A phenylalanine at the end of a strand, just before the chain turned into a helix, marked this site on the polyketide cyclase of Haemophilus parainfluenzae. The binder was a nanobody, numbered here sequentially along its chain. All interfaces were predicted, and binding changes were computed from them rather than measured.

Target: MYSANAEKIYNIITDNQNWQYRTSLDNLEILSRDGENEVWQETTNGITILFKTREKRPFEYYAFDMSSQFFTGEWHATLTPIDEEQTRFEATESLTFPNPFIRVLSYLFMDLEKFMQTYEDELRKKLEKE

Starting nanobody: QVQLQESGGGLVQAGGSLRVSCAASGRISDLGVVAWFRQAPGKEREFLAAMFRSGLQIYGDSVRGRFTISRDYAKNSVDLQLDGLRPEDTAVYYCAANLEPNYNLEPDKFDYWGQGTQVTVSS

Co-folded model of the target and the binder:
């Protein structure tokens, strides 16, 4: 639950130019932009992940695909207004690993499961400053 | 101690679907990770999917697109939806869990196991 309307949340999470509120990232680089479709990279702890817009439904839904040399994945979020000032933000992250890499997952992606929680915490902090 | 129990196995024709469920003695959402494995006769246990407490989902690439892991708070379960089943999916399906997240998803890294539920896919 966030104390902000869905439009404000949507505009923040889809704005890759203003990513610095996500203090967990080392860098974010936009590689291309074609209308609503972006391709970008995020780097954290020496690992770079490629992102590509999958679907945008303004103020209700945002989804993107992820890939690296180790995995592919999908992320999506649904924004559901509770009232004029509160929104339910629900995000899901799904990653697929080749079977050989399952055995080494802990060495490559120690905090991948925390991505969702970290994302939400940093978003909350951004919203509180505004 | 955590006790896990699988349900939902059975016989189904090729192309069909089944949903297997893993229930826990405590609140399943408090477990650091809940995972599904399967074991066919003469084979090693194969990792299928895992649900982490954070909601992160991990899949092995052989089943992505056909199998979907989910958490059902009302049933207090972690479910695996098995779609597009083939005879080669015939196996005993096992639920496993750890109290804290474990990022090494090999079978010997899981502390708690259910007894398994048989899924049989006929041609």
């Amino acid at each position: 639950m966030y104390s902000a309307n869905a439009e404000k949340i949507y505009n923040i999470i889809t704005d890759n130019q203003n990513w610095q509120y996500r203090t967990s990232l080392d860098n974010l680089e936009i590689l291309s932009r074609d209308g609503e479709n972006e391709v970008w990279q995020e780097t954290t702890n020496g690992i770079t992940i490629l992102f590509k817009t999958r679907e945008k439904r303004p103020f209700e839904y945002y989804a993107f695909d992820m890939s690296s040399q180790f995995f592919t994945g999908e992320w999506h979020a649904t924004l559901t207004p509770i009232d004029e000032e509160q929104t339910r933000f629900e995000a899901t992250e799904s990653l697929t690993f080749p079977n050989p890499f399952i055995r080494v997952l802990s060495y490559l992606f120690m905090d991948l499961e925390k991505f969702m929680q970290t994302y939400e915490d940093e978003l909350r902090k951004k919203l509180e400053k505004e | 101690q955590v006790q896990l129990q699988e349900s939902g196995g059975g016989l189904v024709q090729a192309g069909g679907s089944l949903r297997v469920s893993c229930a826990a003695s405590g609140r399943i959402s408090d477990l650091g990770v809940v995972a599904w494995f399967r074991q066919a006769p003469g084979k090693e246990r194969e990792f299928l999917a895992a649900m982490f407490r954070s909601g992160l989902q991990i899949y092995g690439d052989s089943v992505r697109g056909r199998f979907t892991i989910s958490r059902d708070y009302a049933k207090n379960s972690v479910d695996l939806q098995l779609d597009g089943l083939r005879p080669e999916d015939t196996a005993v399906y096992y639920c496993a869990a750890n109290l804290e997240p474990n990022y090494n998803l090999e079978p010997d890294k899981f502390d708690y196991w259910g007894q398994g539920t048989q899924v049989t896919v006929s041609s």

That phenylalanine was target F97. The binder's CDR2 paired backbone to backbone with its strand, while CDR3 reached the nearby helices around target I102 and E113.

Step 1 combined Q57K and E106G. Binder Q57 had paired with the strand and hydrogen-bonded to target S94, and E106 had formed a salt bridge with target R103. The variant was predicted to bind worse. It had no reliable pose, and the loss of either polar contact could have contributed.

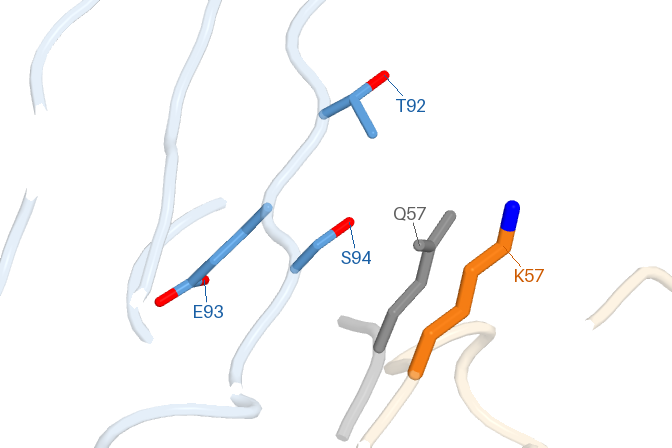
Q57K beside target T92, E93 and S94, with the old side chain gray, the new one orange and target residues blue. The close-ups each come from a single predicted structure, whose polar contacts are dashed; a bond that most other predictions lack is treated as absent in the text.

Step 2 made Y59F and Y103Q. Binder Y59 had rested on target T96, and Y103 on target S106, M110 and E113. This pair was predicted to bind far better and became the parent sequence. F59 kept the backbone pairing and added packing on target S94, while Q103 hydrogen-bonded to the backbone of target M110 and L112. Either gain may have outweighed the lost salt bridge between binder E44 and target R103.

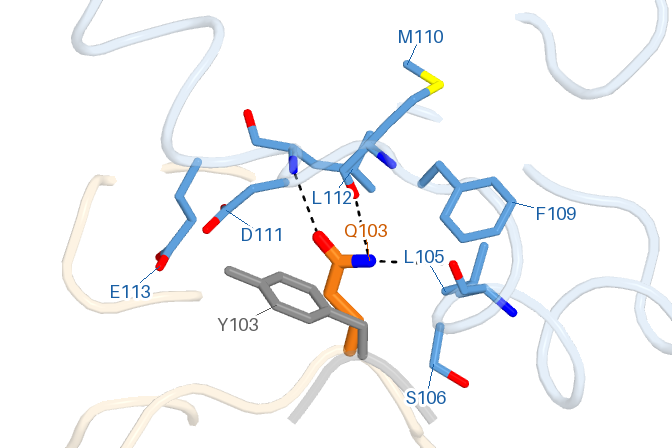
Y103Q among target S106, M110, L112 and E113.

Step 3 introduced L56K and Q103E. Binder L56 had lain against target E93, L95, L112 and M116, and Q103 had bonded to the target backbone. Predicted binding was far worse, and no dependable pose emerged. Lysine probably suited the largely nonpolar patch poorly, and glutamate lacked glutamine's side-chain hydrogen-bond donor.

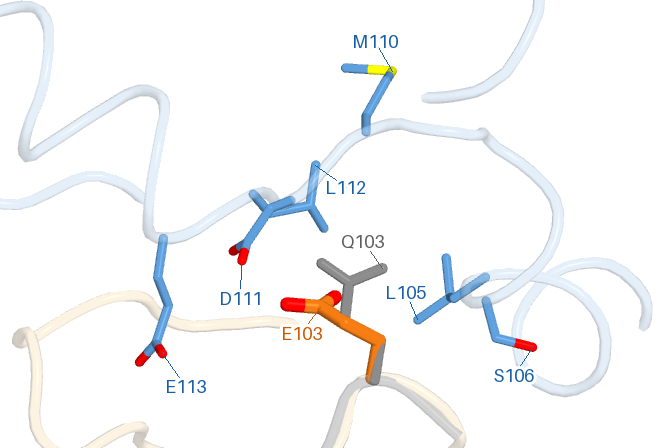
Q103E laid onto the parent's pose, near target M110, D111 and L112.

Step 4 tried I58R alone, replacing an isoleucine seated on target L95 and F97. The nanobody was predicted to bind much worse. It could not be placed with confidence, plausibly because a long, charged side chain was costly to bury there.

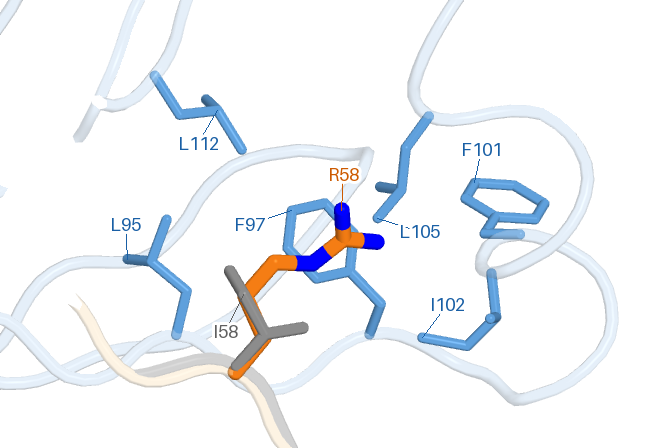
I58R laid onto the parent's pose, beside target L95, F97 and L105.

Step 5 paired R53Q with Q103E. Binder R53 had only grazed target E113, whereas Q103 had held the backbone of target M110 and L112. The result was far worse predicted binding. Q53 made no lasting contact, and E103 had a backbone hydrogen bond with target S106 instead. Losing the amide may have mattered, as may the more negative charge near target D111 and E113.

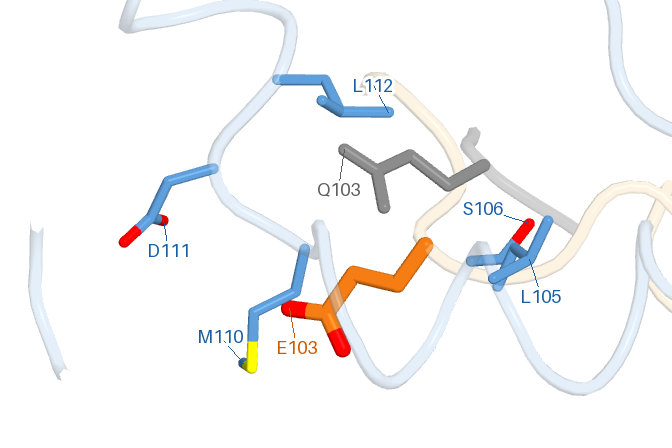
Q103E near target S106, M110 and L112.

Step 6 made F52I and L56E, where binder F52 had leaned on target E113 and L56 had covered the patch around target L112. The variant was predicted to bind far worse. Its pose was uncertain. A carboxylate among nonpolar groups and beside target E93 seemed unfavorable, though the missing ring could also have counted.

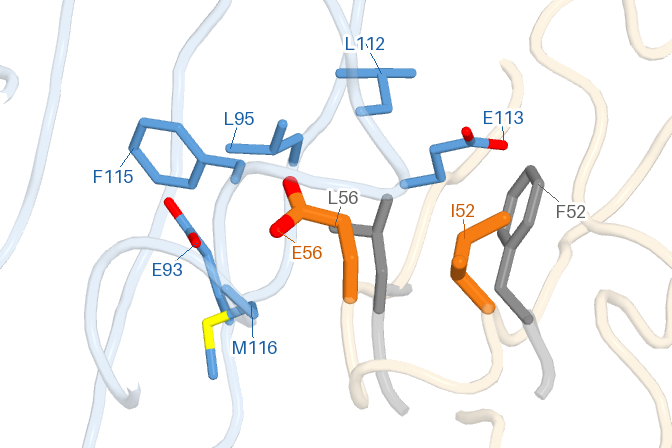
L56E and F52I with target E93, L95, L112, E113 and M116.

In step 7, I58Y replaced the isoleucine on target L95 and F97. Binding was predicted to be much worse, with no trustworthy pose. Since uncharged tyrosine fared poorly as arginine had, size and shape probably mattered here.

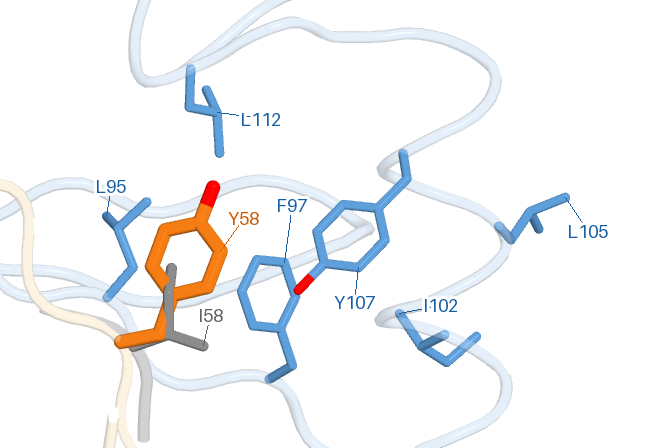
I58Y near target L95, F97 and L105.

Step 8 tested L56T alone, at the leucine touching target E93, L95, L112 and M116. It was predicted to bind worse. T56 reached only target L112, which binder F52 and I58 now also touched. The shorter, more polar side chain apparently left too much of the patch uncovered.

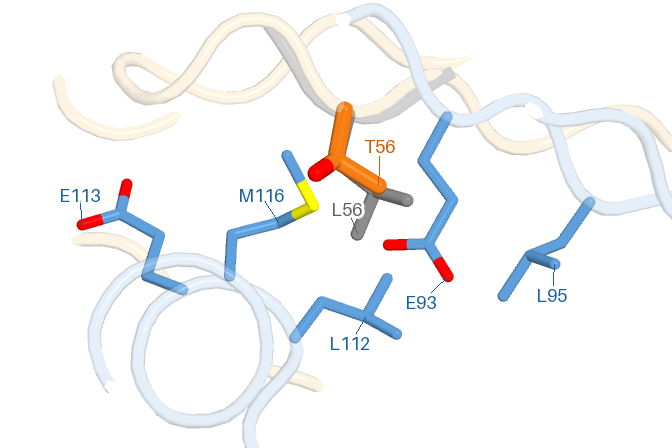
L56T facing target E93, L95, L112 and M116.

Step 9 brought in V34T and P101S. Binder V34, in CDR1, had no persistent target contact, and P101 had rested against target E113. The variant was predicted to bind better, and both substitutions entered the parent sequence. S101 hydrogen-bonded to target E113, T34 stayed off the interface, and binder I58 shifted from target L95 to L105. A hydroxyl meeting a carboxylate was the likelier explanation, although an indirect effect of T34 remained possible.

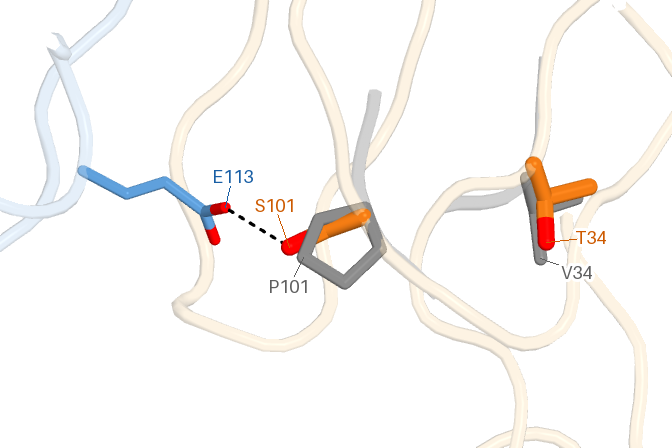
P101S and V34T, shown with target E113.

Step 10 was G55R, at a glycine that had merely brushed target E93. With better predicted binding, this became the parent sequence. R55 packed against target A91, hydrogen-bonded to its backbone and to target T92, and paired backbones with target E93. Binder Q57 also gained contact with target T92, and D61 with target F97 and N99. The arginine seemed to extend the pairing along the strand.

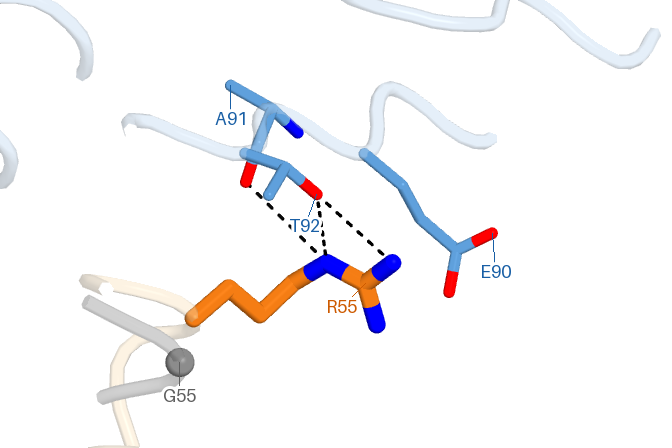
G55R beside target E90, A91 and T92.

Step 11 combined R55M and I58N. Binder R55 had engaged target A91 through E93, and I58 had sat on target F97 and L105. The pair was predicted to bind far worse and gave no convincing pose. Methionine lacked arginine's donor groups, and asparagine put a polar group at a greasy surface, so either could have been responsible.

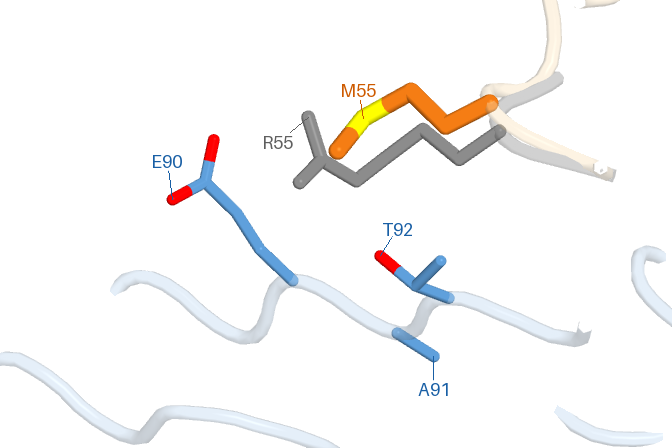
R55M laid onto the parent's pose, near target E90, A91 and T92.

Step 12 made F52Y and L56S. Binder F52 had touched target E113, and L56 had spanned target E93, L95, L112, E113 and M116. Predicted binding came out much worse. Y52 kept its contact, but S56 met only target E93, and binder R55 lost its backbone pairing. In light of L56T, lost nonpolar packing was the likelier cause.

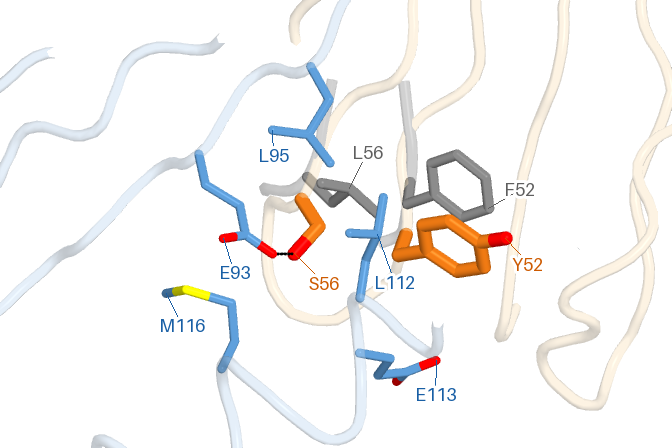
L56S and F52Y among target E93, L95, L112, E113 and M116.

Step 13 introduced R53F and L105D. Binder R53 had scarcely reached target E113, while binder L105 had packed against target I102. This variant was predicted to bind far worse. F53 found no stable partner, D105 only skimmed the region around target I102, and binder R55 lost much of its hold on the strand. Replacing a hydrophobic contact with a charge may have unsettled the interface, though R53F was not tested separately.

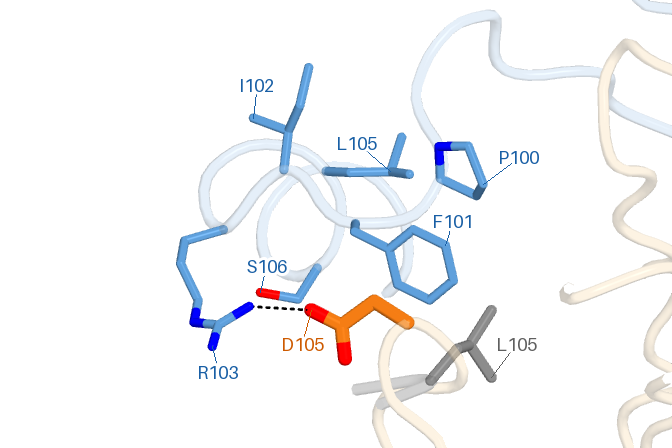
L105D near target P100, I102, R103 and S106.

Step 14 tried L105F and E106D, at binder residues resting on target I102 and R103 respectively. The prediction was for much worse binding. Binder F105 and F47 both moved from target I102 to R103, and D106 had no steady contact. Perhaps the ring was too bulky, or the aspartate too short.

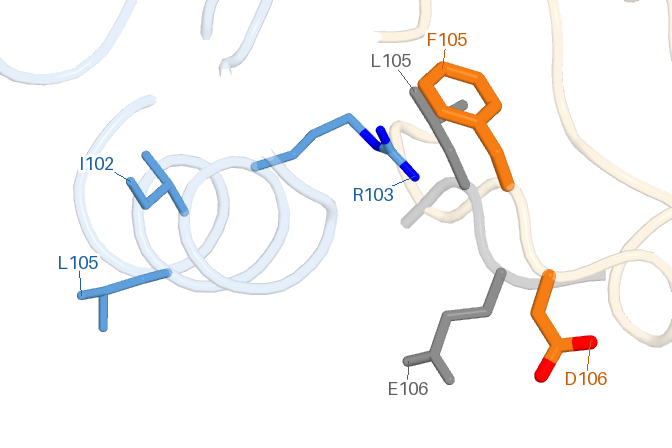
L105F and E106D beside target I102 and R103.

Step 15 paired S54A with R55I. Binder S54 had hydrogen-bonded to target E113, and R55 to target A91, T92 and E93. The variant was predicted to bind far worse. A54 had a backbone bond to target E113, and I55 kept the backbone pairing while touching target T92 and M116, but binder D61 lost its bonds to target N99. Packing apparently could not replace the polar contacts.

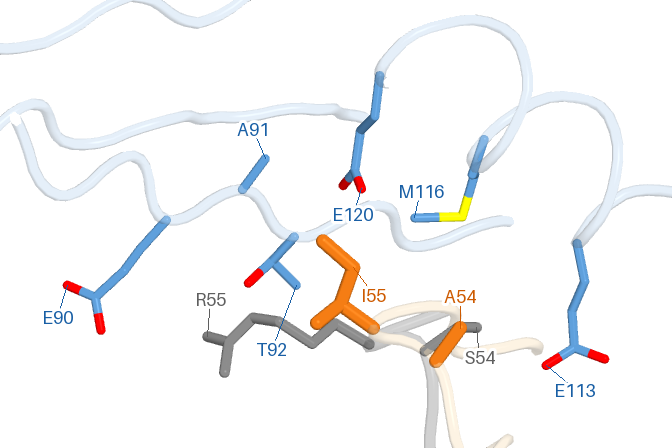
R55I and S54A with target A91, T92, E113 and M116.

Step 16 made R55G and Q57E. Both binder residues had run along the strand, R55 by target A91 through E93 and Q57 by target T92 through L95. The variant was predicted to bind worse. E57 kept its hydrogen bonds, but G55 hardly reached target E93, and binder L105 left target I102. Undoing G55R plausibly explained the decline, with the effect of Q57E unresolved.

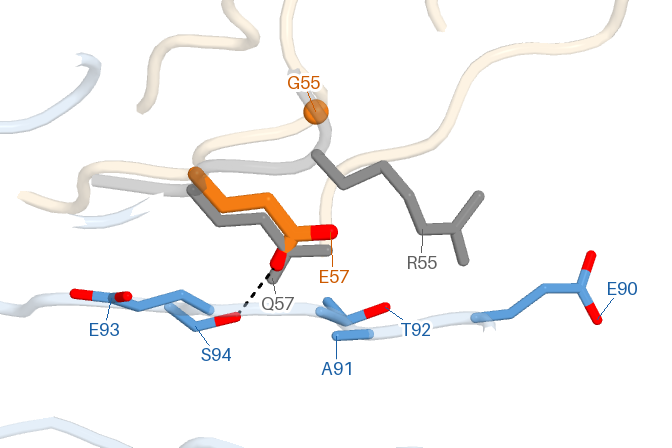
Q57E and R55G along target E90 through S94.

The best design came from step 10. It carried V34T, G55R, Y59F, P101S and Y103Q, had a confidently modelled interface, and was predicted to bind far better than the start.

Final nanobody: QVQLQESGGGLVQAGGSLRVSCAASGRISDLGVTAWFRQAPGKEREFLAAMFRSRLQIFGDSVRGRFTISRDYAKNSVDLQLDGLRPEDTAVYYCAANLESNQNLEPDKFDYWGQGTQVTVSS

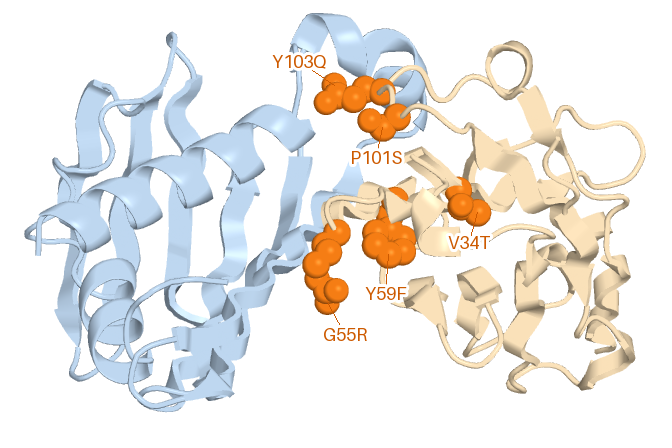
The final complex, with the target pale blue, the binder pale orange and side chains that differ from the start as orange spheres.

The predictions favored a binder whose CDR2 paired with the target strand from E93 to F97, with arginine at binder position 55, glutamine at 57 and phenylalanine at 59. Beside that pairing they favored medium-sized aliphatic side chains: binder L56 on target L95, L112 and M116, binder I58 on target F97 and L105, and binder L105 on target I102. Polar groups completed the interface, with binder S54 and S101 bonding to target E113 and binder Q103 to the backbone of target L112. The evidence was cleanest at binder positions 55, 56 and 58, which were changed singly. The predictions disfavored shortening L56 or enlarging I58 and, less certainly, putting charges on the hydrophobic patches, an acid at binder 103 or a nonpolar residue at binder 55.